Interviewer: How does a small protein grip a surface where oily leucines and a phenylalanine lie among arginines and polar groups?

Designer: It has to cover the nonpolar parts without stranding a charge away from water. That is the problem for this 65-residue minibinder, whose target is the molybdenum ABC transporter ATP-binding protein from Thauera. Every structure and outcome here is computed, and none is measured.

Interviewer: The target sequence is: MSQPELPPTVSSPNHTGTLQQAFPLAAIVHSGAEAVDELLARFALDLRASGWQVRGVVQCSCGPDKADIALVDVDSGQRFALFQQLGPGSTSCSLDPAGVTAASVSLRDAFESTTDLAVANRFGALEASGRGLAAEMLALMSEGVPLLTVVNHTYLPQWRSFSGGYGVELQASRQVLDEWFARIQHGRRGA

The starting binder, our first baseline, is: MSDKEIQKLIKEFVKENKDEFKEYGMDADFLKKKFEEFFEKNGISEKNPILDEAFLFVEYTFHYQ

Binder L56, in helix 3, rests against target L126. Would L56→A likely compromise the hold?

Designer: Yes, likely severely. The variant has no reliable predicted placement, probably because alanine is too short to cover that nonpolar surface.

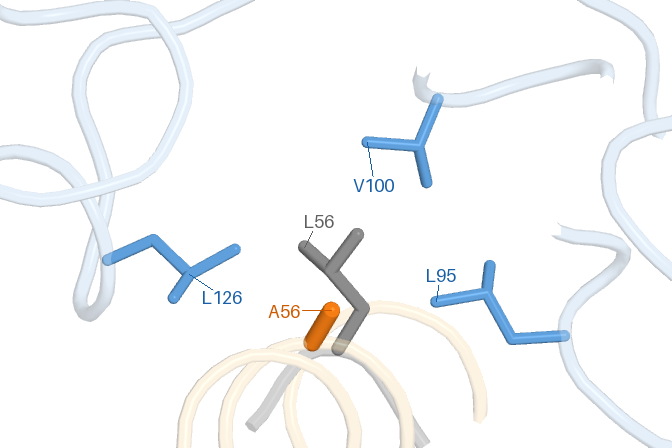
L56→A, with the old side chain gray, the new one orange, and target L95, V100 and L126 blue. These views use one predicted model apiece and draw its polar contacts as dashes; only those that persist from model to model count as bonds in the text.

Interviewer: In the same helix, D52 touches target L126 and forms a salt bridge with R131. If the binder carried D52→Y, would binding get stronger?

Designer: No, it is predicted to weaken greatly, with no dependable docking. Tyrosine removes the charge pairing and adds bulk, and either could be responsible.

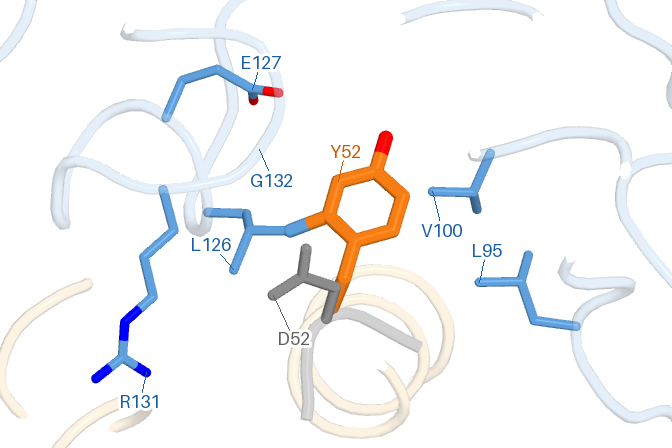
D52→Y beside target V100, L126 and R131.

Interviewer: Binder F57, also in helix 3, grazes target C93 and L95. Sort F57→L: stronger, weaker or no change.

Designer: No change is predicted, so F57 stays. Leucine grazes the same pair, apparently serving as well for so light a contact.

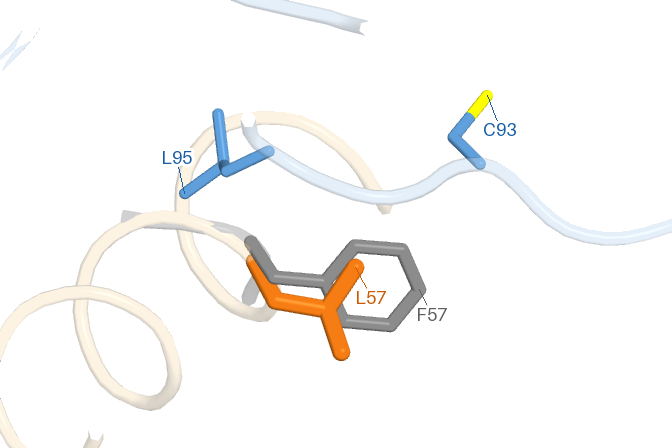
F57→L beside target C93 and L95.

Interviewer: One helical turn back, E53 lies against target L95 and P97. Could E53→M give a tighter hold?

Designer: No, a far looser one is expected, with no convincing bound arrangement. Methionine would seem to suit those nonpolar neighbours, so the contacts don't explain this.

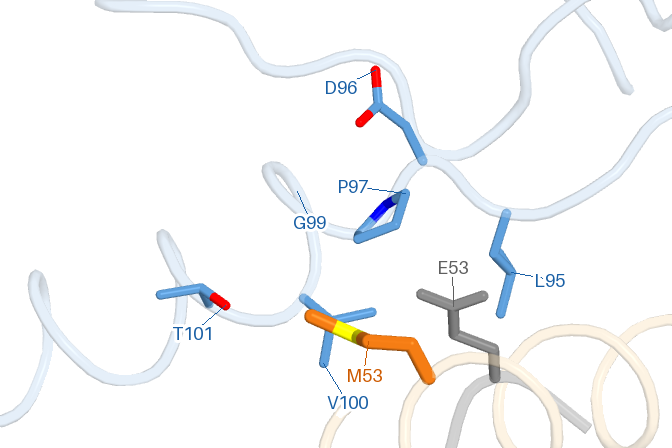
E53→M, laid onto the baseline pose, near target L95, D96 and P97.

Interviewer: Binder I50, early in helix 3, has no consistent target contact. Would I50→M likely compromise the hold?

Designer: Unlikely; the hold is predicted to tighten, and this becomes the baseline. M50 just reaches target P97. Its flexible chain may fit that edge better, though the contact is thin evidence.

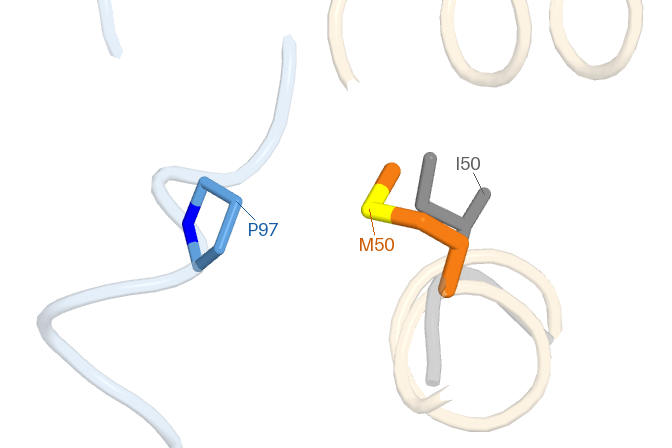
I50→M beside target P97.

Interviewer: Binder F55, in helix 3, covers target A125, L126 and S129. With F55→V, would binding get stronger?

Designer: No, predicted binding weakens, so F55 stays. Valine keeps only L126, and binder Y60 and T61 lose backbone hydrogen bonds to target K66. Contacts gained elsewhere apparently don't compensate in this setting.

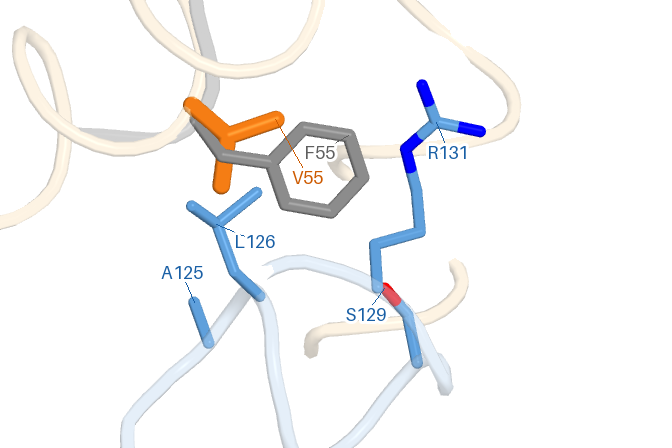
F55→V beside target A125, L126, S129 and R131.

Interviewer: Binder K32, in helix 2, brushes target S129. Which bin for K32→V: stronger, weaker or no change?

Designer: No change in the prediction, and the baseline keeps lysine. Valine also brushes S129, suggesting that the charge matters little here.

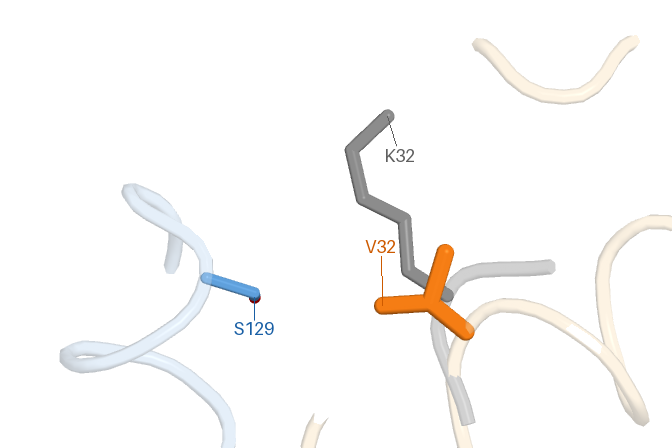
K32→V beside target S129.

Interviewer: Binder loop residue M26 nestles against target T154 and Y155, and its backbone hydrogen-bonds to Y155. Could M26→Y tighten the hold?

Designer: No, the modelled hold is much looser, and the binder's position becomes uncertain. A rigid ring may not fit where methionine can bend.

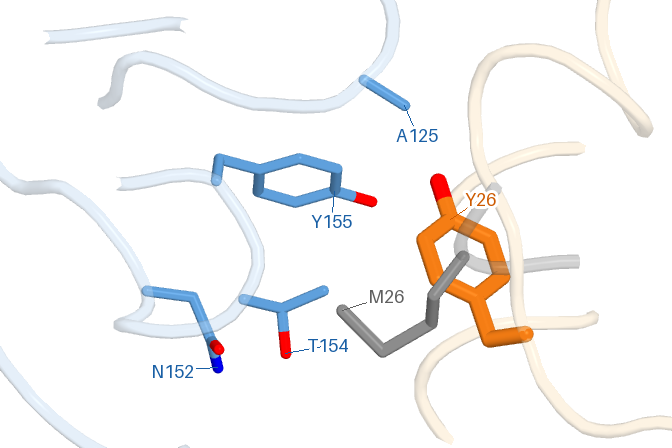
M26→Y, laid onto the baseline pose, near target N152, T154 and Y155.

Interviewer: Binder Q7, in helix 1, contacts target S94 and hydrogen-bonds to the backbone of L95. Would Q7→K likely compromise the hold?

Designer: Yes, weaker binding is predicted. Lysine loses both contacts and only skims target Q84. Glutamine's amide can donate and accept hydrogen bonds, which probably suits that backbone better.

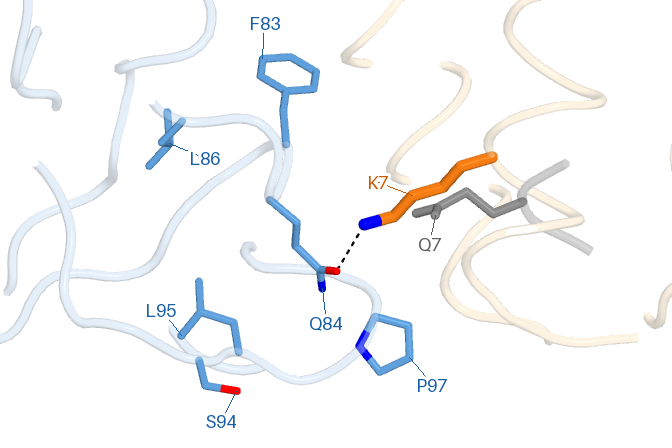
Q7→K near target Q84, S94 and L95.

Interviewer: Take M26→T, A28→L and Q65→Y together. Binder M26 meets target T154 and Y155, A28 in helix 2 sits against target A125, and the terminal Q65 grazes target G32 and E34. Would binding get stronger?

Designer: No, it is predicted to weaken sharply, leaving no trustworthy placement. Lost packing or crowding could contribute, but no single edit can be blamed.

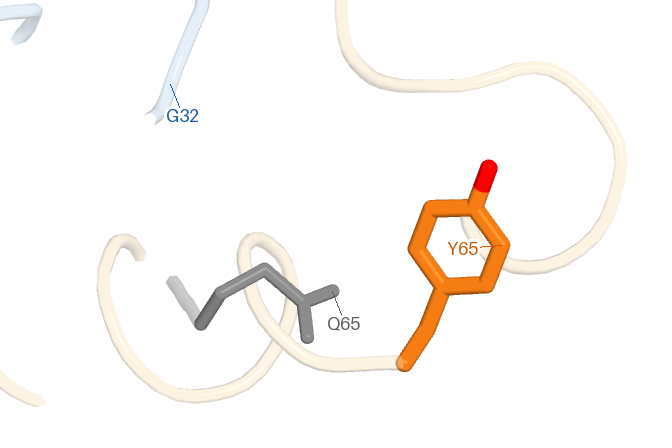
Q65→Y, laid onto the baseline pose, near target G32.

Interviewer: Sort A28→K alone, at that contact with target A125: stronger, weaker or no change.

Designer: A much weaker binder, by prediction, with no settled docking. A long, charged side chain probably cannot fit where alanine allows a close approach.

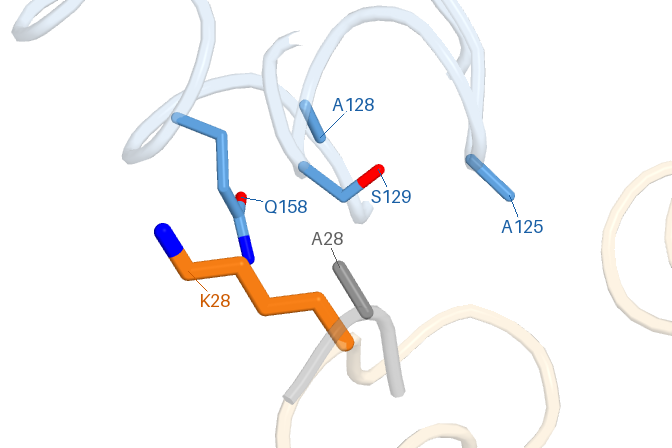
A28→K near target A125, A128 and S129.

Interviewer: In binder helix 3, L51 leans on target R131, F55 covers target A125, L126 and S129, and F57 grazes target C93 and L95. Could L51→F, F55→V and F57→Y together tighten the hold?

Designer: Yes, a tighter hold is predicted, and all three enter the baseline. F51 keeps the R131 contact, V55 keeps only L126, and Y57 settles against target F83, C93 and L95. Binder Q7 and I10 gain packing against L95, while binder E59 loses its salt bridge to target R122. Since F55→V alone fares worse, its companions presumably offset or change its effect, but their shares can't be separated.

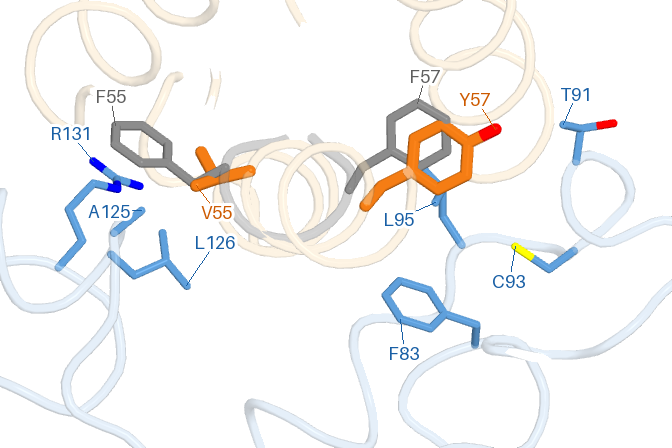
F55→V and F57→Y near target F83, C93, L95 and L126.

Interviewer: Binder E59, in helix 3, now only skims target G124, A125 and Y155. Would E59→A likely compromise the hold?

Designer: Unlikely; the computed hold tightens, making this the baseline. Alanine has no lasting contact, but shedding an unpaired charge may lower the cost of displacing water. Binder E53 gains contact with target F83 and a hydrogen bond to the D96 backbone. Binder Y64 gains target H30 but loses its hydrogen bond to target Q59 and its packing against I69 and R122.

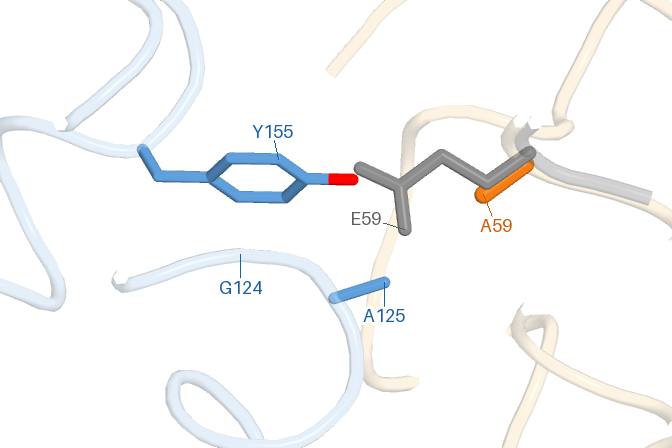
E59→A near target G124, A125 and Y155.

Interviewer: Binder D52 now touches target V100 and L126 and still pairs with R131. If the binder carried D52→W, would binding get stronger?

Designer: No, it is expected to weaken greatly, with no reliable bound position. As with tyrosine, the cause could be lost charge, added bulk or both.

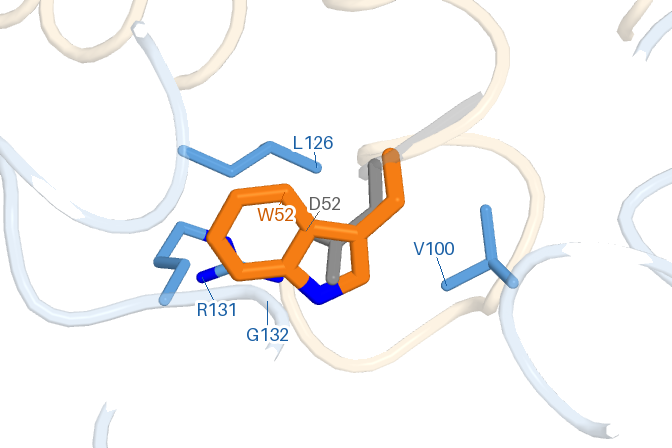
D52→W, laid onto the baseline pose, near target V100, L126 and R131.

Interviewer: Binder Y60, late in helix 3, hydrogen-bonds to target Q59 and presses against I69 and F83. Sort Y60→F: stronger, weaker or no change.

Designer: Far weaker, in the prediction. The ring still touches all three, but the hydrogen bond disappears, and binder E53 loses its F83 contact and its bond to the target's D96 backbone. The hydroxyl probably helps position the helix.

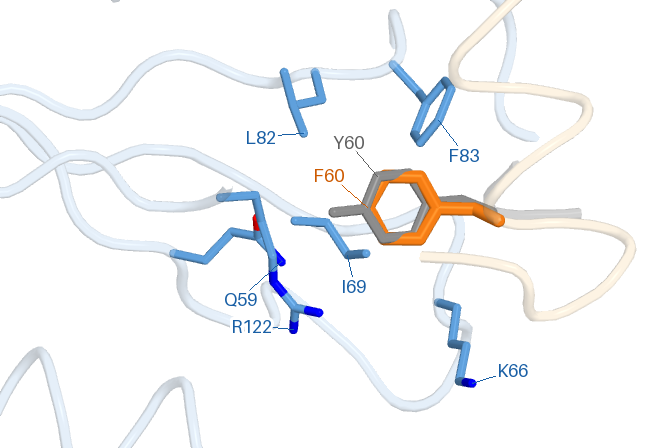
Y60→F near target Q59, I69 and F83.

Interviewer: Which design comes out best overall?

Designer: The one carrying I50→M, L51→F, F55→V, F57→Y and E59→A. It is predicted to bind far better than the start, with a confidently modelled interface.

Its sequence is: MSDKEIQKLIKEFVKENKDEFKEYGMDADFLKKKFEEFFEKNGISEKNPMFDEAVLYVAYTFHYQ

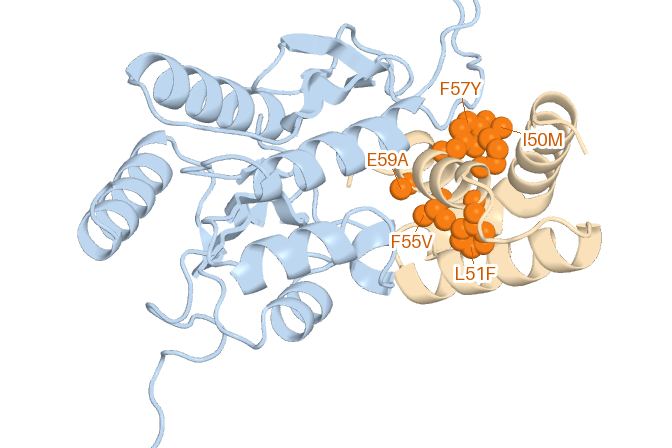
The final complex, with the target pale blue, the binder pale orange, and side chains that differ from the start as orange spheres.

Interviewer: What does this target want from a binder?

Designer: The predictions favor an interface carried by helix 3, mixing nonpolar cover with well-placed polar groups. That means aspartate at binder position 52 for target R131, glutamate at 53 along target L95 to P97, leucine at 56 against target L82 and L126, and tyrosine at 60 for target Q59. They also favor methionine at 50, the combination of F51, V55 and Y57, and alanine at 59 once the glutamate there has lost its partner.

Outside that helix, they favor the binder's Q7 amide, flexible M26 and small A28. They argue against large aromatics at 52, tyrosine at 26, lysine at 7 or 28, methionine at 53, trimming L56 to alanine, making F55→V on its own, and removing the Y60 hydroxyl.